User: What chemical problem does this site on the hemerythrin domain-containing protein from Planctomycetota bacterium pose for a minibinder?

Target: MDAIQLLKRDHDQFRALLEKLEETSDRAIKARSALFHSLKAELVAHETIEEEILYPTMAEHRSAEDIVAHSYEEHHVIDVLLDELETLSFEDEAWSAKAHVLKENLEHHLEDEEEDLFPKALRLLSAEERADLGDEMEERQDEVLEAAVAHPHARVDKPR

Starting binder: MRRRRPLTPEELAIRRRTAELLAEFEREVEELARREGLSEAEAFAIQHQARIAARVARRLADRGHGEAARRVAGAFEDMRREVFGDD

The predicted pose of the binder on its target:
Amino acid sequence: MDAIQLLKRDHDQFRALLEKLEETSDRAIKARSALFHSLKAELVAHETIEEEILYPTMAEHRSAEDIVAHSYEEHHVIDVLLDELETLSFEDEAWSAKAHVLKENLEHHLEDEEEDLFPKALRLLSAEERADLGDEMEERQDEVLEAAVAHPHARVDKPR
Amino acid sequence: MRRRRPLTPEELAIRRRTAELLAEFEREVEELARREGLSEAEAFAIQHQARIAARVARRLADRGHGEAARRVAGAFEDMRREVFGDD
């Protein structure tokens, strides 16, 4: 699969997960927890393949250095919000407000990538390069997610 | 526009089996939700975890990692037993 097509599919999954998470009521704490952990697992795997594979490759091009640096900072903001949400009790009154802030920041990040980063990647990388990156990214994503699937109650964190 | 190599009969069988398992599991979760009063969000969360496992198993099979694909499929089967209590 082309690297950009892979990431766009992940973005669609994030939008679906965010929509379902927003639909949880204060009564649905088990659902809230399950949706959050699914979102976090997918996000961690998604960020891992971008940070380890796509972003370094794009940063070899001077015209992409600023976009890539911006994308890393957006990941950092999302990571902080994910950690804070995992630390809060799911029934905490602040949980919903912080989840909304995560949604706003994640959606903004997805839009920034789709409108700026991905078009830049299409210009800078050949179709063959994107296909090769996509294969590497899929394999790495599966490695990260395989650990999450094998240990469904374990905490999911970015690999070292 | 990379063309994928032809899948082996074993890889095709794993793809078919995981797709069948996912479809069955999604229907079973929907029935469970109606019977037990699960919210739509709860049913979706359970089904999404299964979708992750099925996707990973399919991709491992497609890459020729049949043992890993079977392990992930086994974890999927364990998840199904945990949700429904099939022993």
């Amino acid at each position: 699969m082309d690297a950009i097509q892979l990431l766009k599919r992940d973005h669609d999954q994030f939008r679906a997960l965010l929509e379902k998470l927003e639909e949880t009521s204060d009564r649905a704490i088990k659902a809230r927890s399950a949706l959050f952990h699914s979102l976090k697992a997918e996000l961690v795997a998604h960020e891992t393949i971008e940070e380890e594979i796509l972003y370094p490759t794009m940063a070899e091009h001077r015209s992409a250095e600023d976009i890539v640096a911006h994308s890393y900072e957006e990941h950092h903001v999302i990571d902080v919000l994910l950690d804070e949400l995992e630390t809060l009790s799911f029934e905490d009154e602040a949980w919903s407000a912080k989840a909304h802030v995560l949604k706003e920041n994640l959606e903004h990040h997805l839009e920034d990538e789709e409108e700026d980063l991905f078009p830049k990647a299409l210009r800078l990388l050949s179709a063959e390069e994107r296909a090769d990156l996509g294969d590497e990214m899929e394999e790495r994503q599966d490695e990260v997610l395989e650990a999450a699937v094998a240990h469904p109650h374990a905490r999911v964190d970015k690999p070292r | 526009m990379r063309r994928r190599r032809p899948l082996t009969p074993e890889e095709l069988a794993i793809r078919r089996r995981t797709a069948e398992l996912l479809a069955e599991f999604e229907r079973e979760v929907e029935e469970l939700a109606r019977r037990e009063g699960l919210s739509e969000a709860e049913a979706f969360a359970i089904q999404h975890q299964a979708r992750i496992a099925a996707r990973v198993a399919r991709r491992l099979a497609d890459r020729g990692h049949g043992e890993a694909a079977r392990r992930v499929a086994g974890a999927f089967e364990d998840m199904r037993r945990e949700v429904f209590g099939d022993d």

Model: The site is mostly helical and mixes many acidic side chains with small nonpolar patches. A binder must cover those patches without burying charges unpaired. All structures and outcomes here are computed rather than measured, with each mutation's effect inferred from how a prediction model rates the interface. The starting binder has no reliable pose and serves as the first parent, the best design so far.

User: What does H65->R do in the binder's loop?

Model: Predicted affinity is about the same. R65 forms a salt bridge with the target's E146, but this pairing brings no clear gain, so the parent stays.

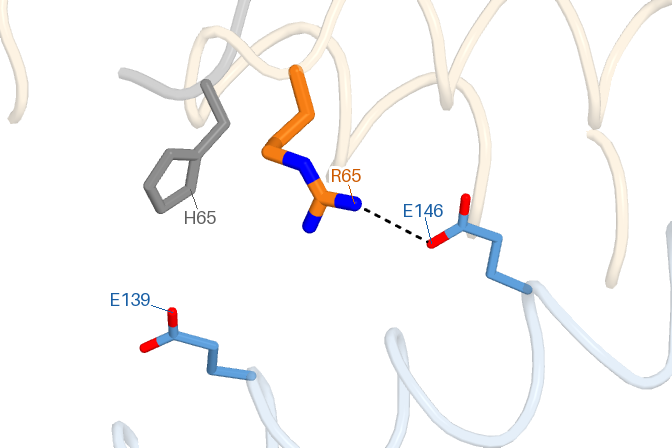
H65->R near target E139 and E146, with the old side chain gray, the new one orange and target residues blue. In every panel, a dashed line is a polar contact in that particular model; a bond that most other predictions lack is treated as absent in the text.

User: And A41->K with A45->M, in helix 2?

Model: The modelled interface deteriorates. Both alanines give way to long side chains, but neither design has a dependable pose, so contacts cannot explain the loss.

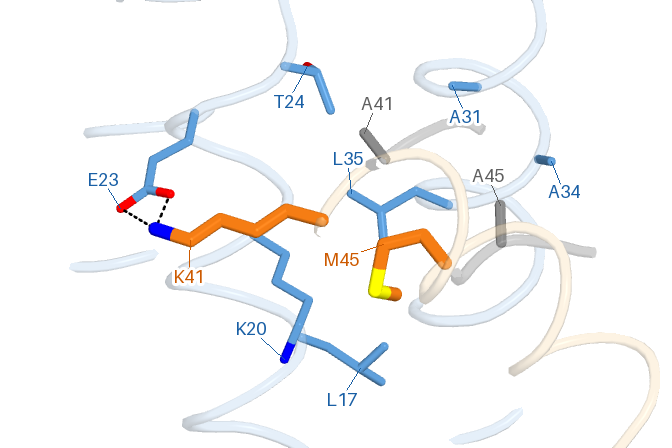
A41->K and A45->M with target L17, K20, E23, T24, A31, A34 and L35.

User: What about R2->Q, near the N-terminus?

Model: The modelled interface is essentially unchanged. A positive charge goes from this loop, and the placement remains uncertain.

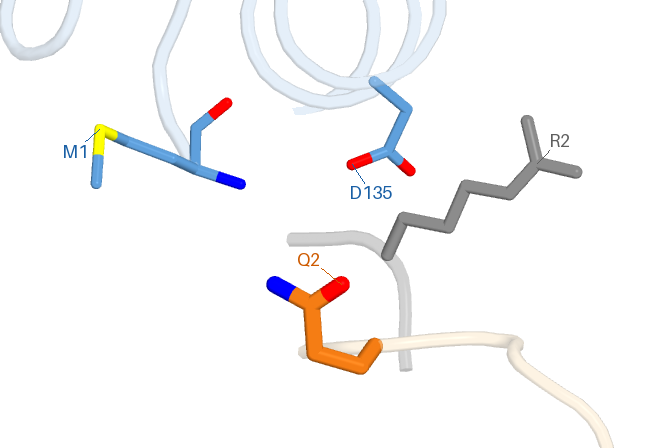
R2->Q near target M1 and D135, with the old binder overlaid on the new pose.

User: How do E42->R and A45->K fare in the binder's helix 2?

Model: Predicted affinity is lower. Extra positive charge might seem suited to an acidic target, but no trustworthy pose emerges to show why it fails here. The starting binder remains the parent.

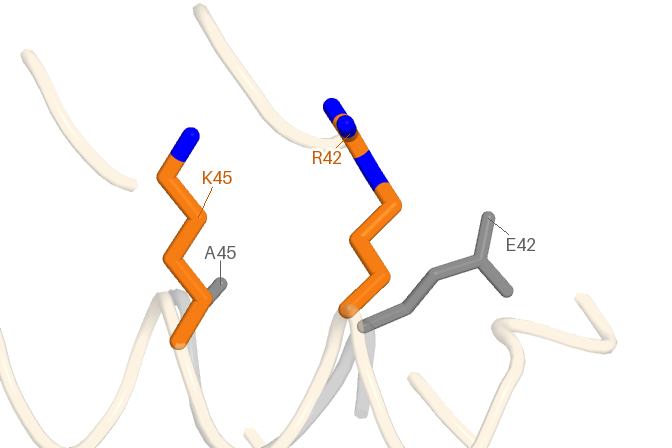
E42->R and A45->K, with the old binder overlaid on the new pose and no target residue close enough to draw.

User: What about D78->R and V83->R, in helix 3?

Model: The modelled interface improves, and this design becomes the parent. R78 only grazes the target's A150, and R83 has no consistent partner. A more positive binder may suit the acidic surface, but direct contacts explain little, and neither mutation can be credited alone.

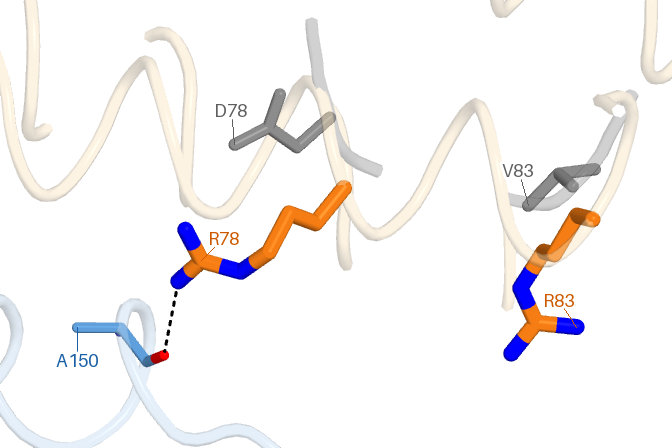
D78->R and V83->R with target A150.

User: What follows from I52->L, in helix 2?

Model: Predicted affinity is higher, so L52 is carried forward. Isoleucine rests against the target's E42, while leucine keeps that contact and also reaches V149. Branching farther from the backbone probably lets it span both.

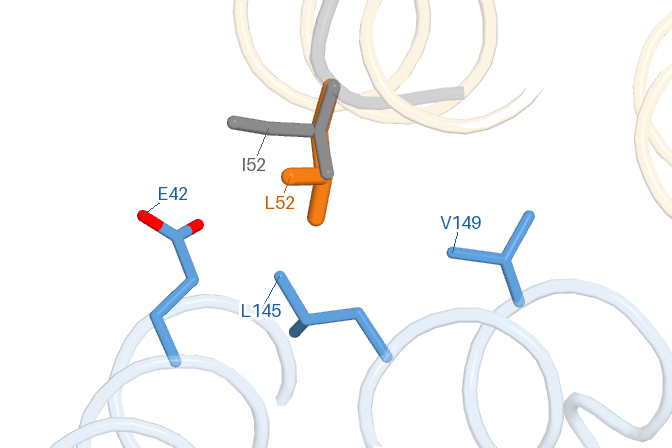
I52->L with target E42, L145 and V149.

User: And A41->E on the same helix?

Model: There is no appreciable change in predicted affinity. Alanine skims the target's K20 and T24. Glutamate packs against E23 and T24, but brings its charge close to that of E23, and the binder's E42 loses contact with target A31. Gains and costs may cancel, and the parent stays.

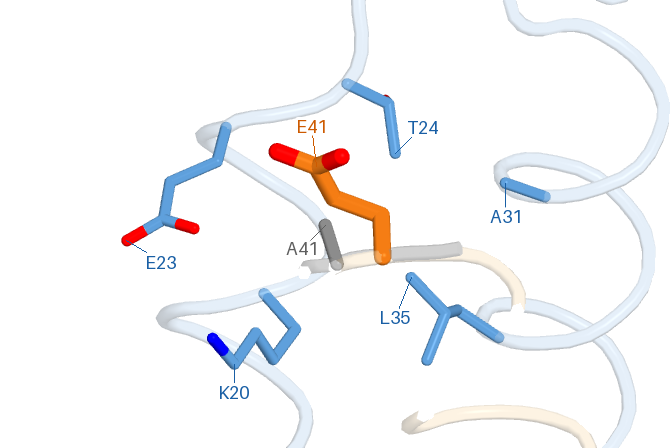
A41->E with target K20, E23, T24, A31 and L35.

User: What happens with L60->V in helix 2 and A68->I in helix 3?

Model: The modelled interface deteriorates sharply. In the parent, L60 lies against the target's D142 and E146, and A68 against E146. Valine hardly reaches E146, and isoleucine has no stable contact. The pose shifts, separating binder V56 from target L145 and binder R59 from target E138. Shortening one side chain while enlarging the other may spoil a close fit.

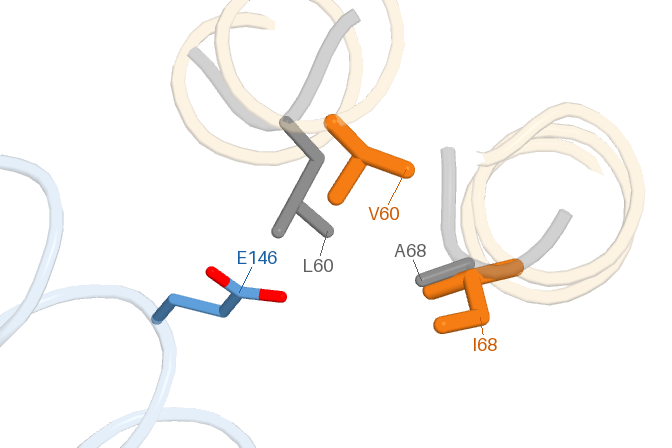
L60->V and A68->I near target E146, with the old binder overlaid on the new pose.

User: How about F44->V in helix 2 with R71->E in helix 3?

Model: Predicted affinity is much lower. F44 covers the target's K20 and L35, whereas valine retains only K20. At binder position 71, a salt bridge to target E146 turns into a meeting of like charges. Either change could account for the loss, which new contacts elsewhere do not offset.

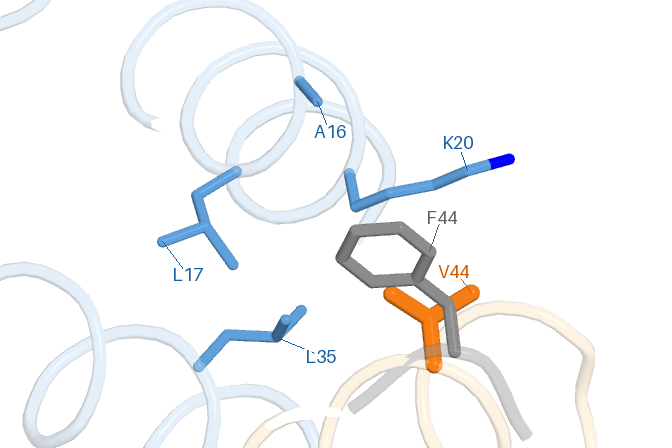
F44->V with target A16, L17, K20 and L35.

User: What does L60->R do by itself?

Model: It lowers predicted affinity. Arginine trades leucine's packing on target D142 and E146 for a salt bridge with E146. The pose moves, and binder L52, V56 and R59 lose packing on target E42, L145 and E138, respectively. Even beside acids, this position seems to need leucine's shape more than a complementary charge.

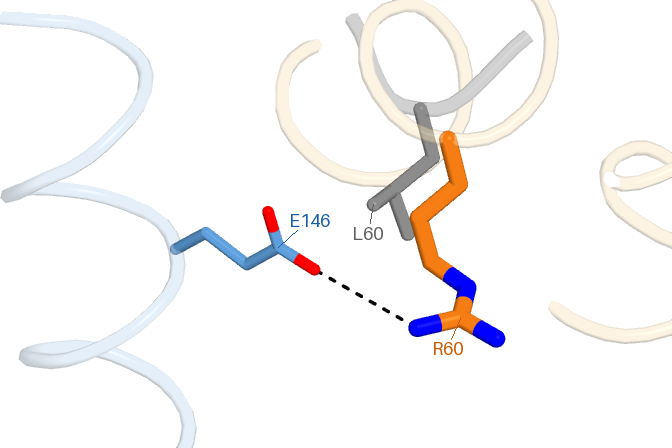
L60->R near target E146, with the old binder overlaid on the new pose.

User: And the binder's L32->M in helix 1 with E42->D in helix 2?

Model: The modelled interface improves greatly, making this the parent. Residue 32 has no lasting target contact in either form. The binder's E42 simply leans on target A31, whereas the shorter D42 hydrogen-bonds to the side chain and backbone of S25 and packs against A28 and A31. Nearby, binder A41, F44 and A45 gain packing on target E23, L17 and A31, respectively, although F44 leaves L35. The contacts point to aspartate anchoring the target's loop, but a contribution from M32 cannot be excluded.

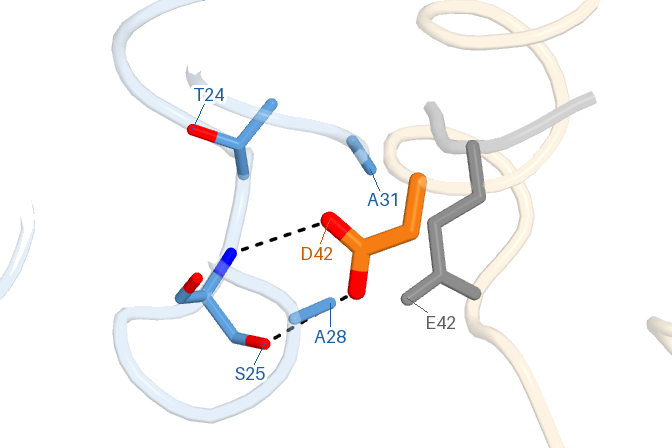
E42->D with target T24, S25, A28 and A31.

User: What about Q49->N in helix 2 and F76->L in helix 3?

Model: Predicted affinity falls. Residue 49 brushes target A34 and S38 either way, and residue 76 makes no regular contact. Elsewhere, binder R63 and H65 lose their hold on target E139, and I46 leaves A31, while helix 3 gains contacts at V149 and A150. The effect appears indirect.

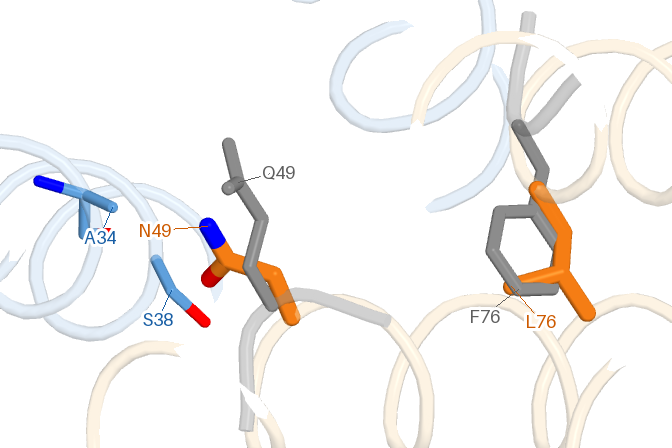
Q49->N and F76->L with target A34 and S38.

User: How do I46->V and L60->P turn out, both in helix 2?

Model: The result is a far poorer modelled interface. Position 46 loses its packing on target A31, and position 60 loses D142 and E146. The binder shifts, and its D42 no longer hydrogen-bonds to target S25. Proline lacks a backbone amide hydrogen and may distort the helix, though valine's shorter reach could also matter.

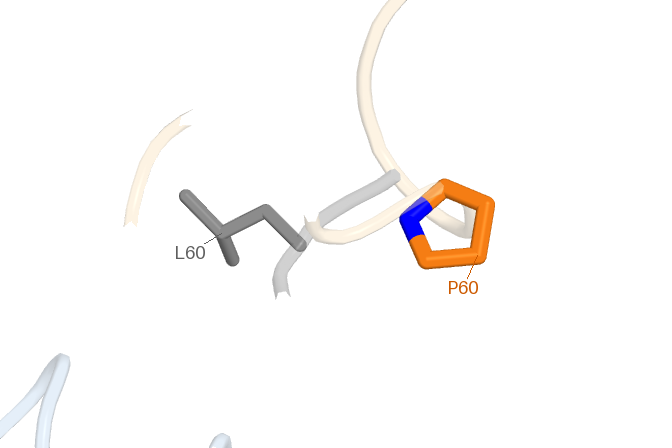
L60->P, with the old binder overlaid on the new pose and no target residue close enough to draw.

User: And R2->F with L38->A, both in binder loops?

Model: The modelled interface deteriorates. In this parent, R2 forms salt bridges with target D132 and D135, which phenylalanine cannot replace. Residue 38 has no settled target contact before or after, yet binder D42 loses its bonds to target S25. Since R2->Q made little difference earlier, R2 may matter only once the binder is well seated, or L38->A may be responsible.

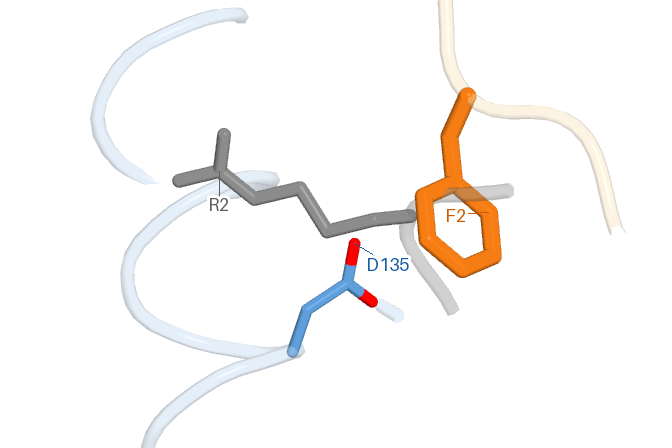
R2->F near target D135, with the old binder overlaid on the new pose.

User: What do D42->E and A45->V do in helix 2?

Model: Predicted affinity is lower. Glutamate gives up the hydrogen bonds to target S25 and only just reaches A31. Valine packs on target A34 and L35, where alanine met A31 and L35, and binder I46 also loses A31. This fits a preference for short side chains here, without separating the two mutations.

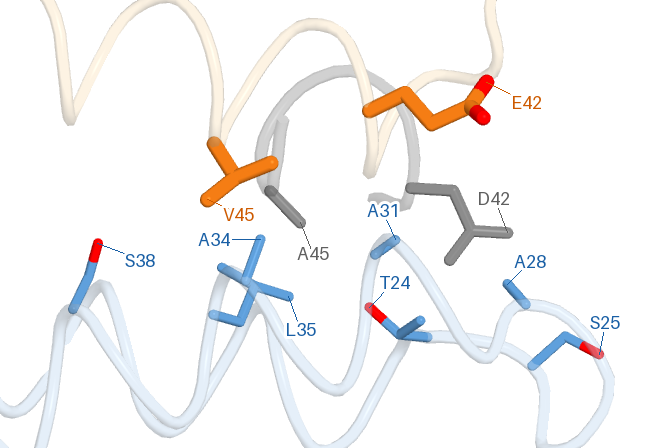
D42->E and A45->V with target T24, S25, A28, A31, A34, L35 and S38.

User: Which design is best overall?

Model: The one carrying L32->M, E42->D, I52->L, D78->R and V83->R. Its modelled interface is far better than the starting binder's and is confidently predicted.

Final binder: MRRRRPLTPEELAIRRRTAELLAEFEREVEEMARREGLSEADAFAIQHQARLAARVARRLADRGHGEAARRVAGAFERMRRERFGDD

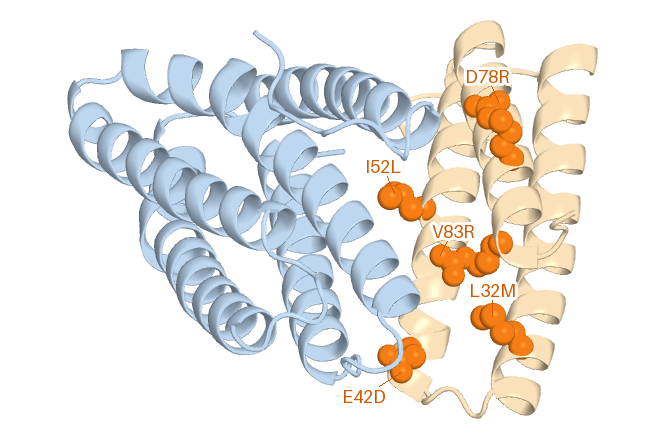
The final complex, with the target pale blue, the binder pale orange and side chains that differ from the start as orange spheres.

User: What does this target want from a binder?

Model: The predictions favor an interface carried mainly by helix 2. At one end, they favor a short hydrogen-bond acceptor, binder D42, at target S25, with a small A45 and nonpolar I46 against A31, and an aromatic F44 over L17 and K20. Farther along, they favor leucine at binder position 52, reaching target V149, and at 60, against D142 and E146.

Binder arginines pair with the surrounding target acids: R2 with D132 and D135, R55 with E42, R59 with D142, R63 with E138, E139 and D142, and R71 with E146.

The clearest thing to avoid is replacing L60, even with a salt-bridging residue. The predictions also disfavor bulk at binder positions 45 and 68, a smaller residue at 44 and an acid at 71, though each of those lessons rests on paired mutations.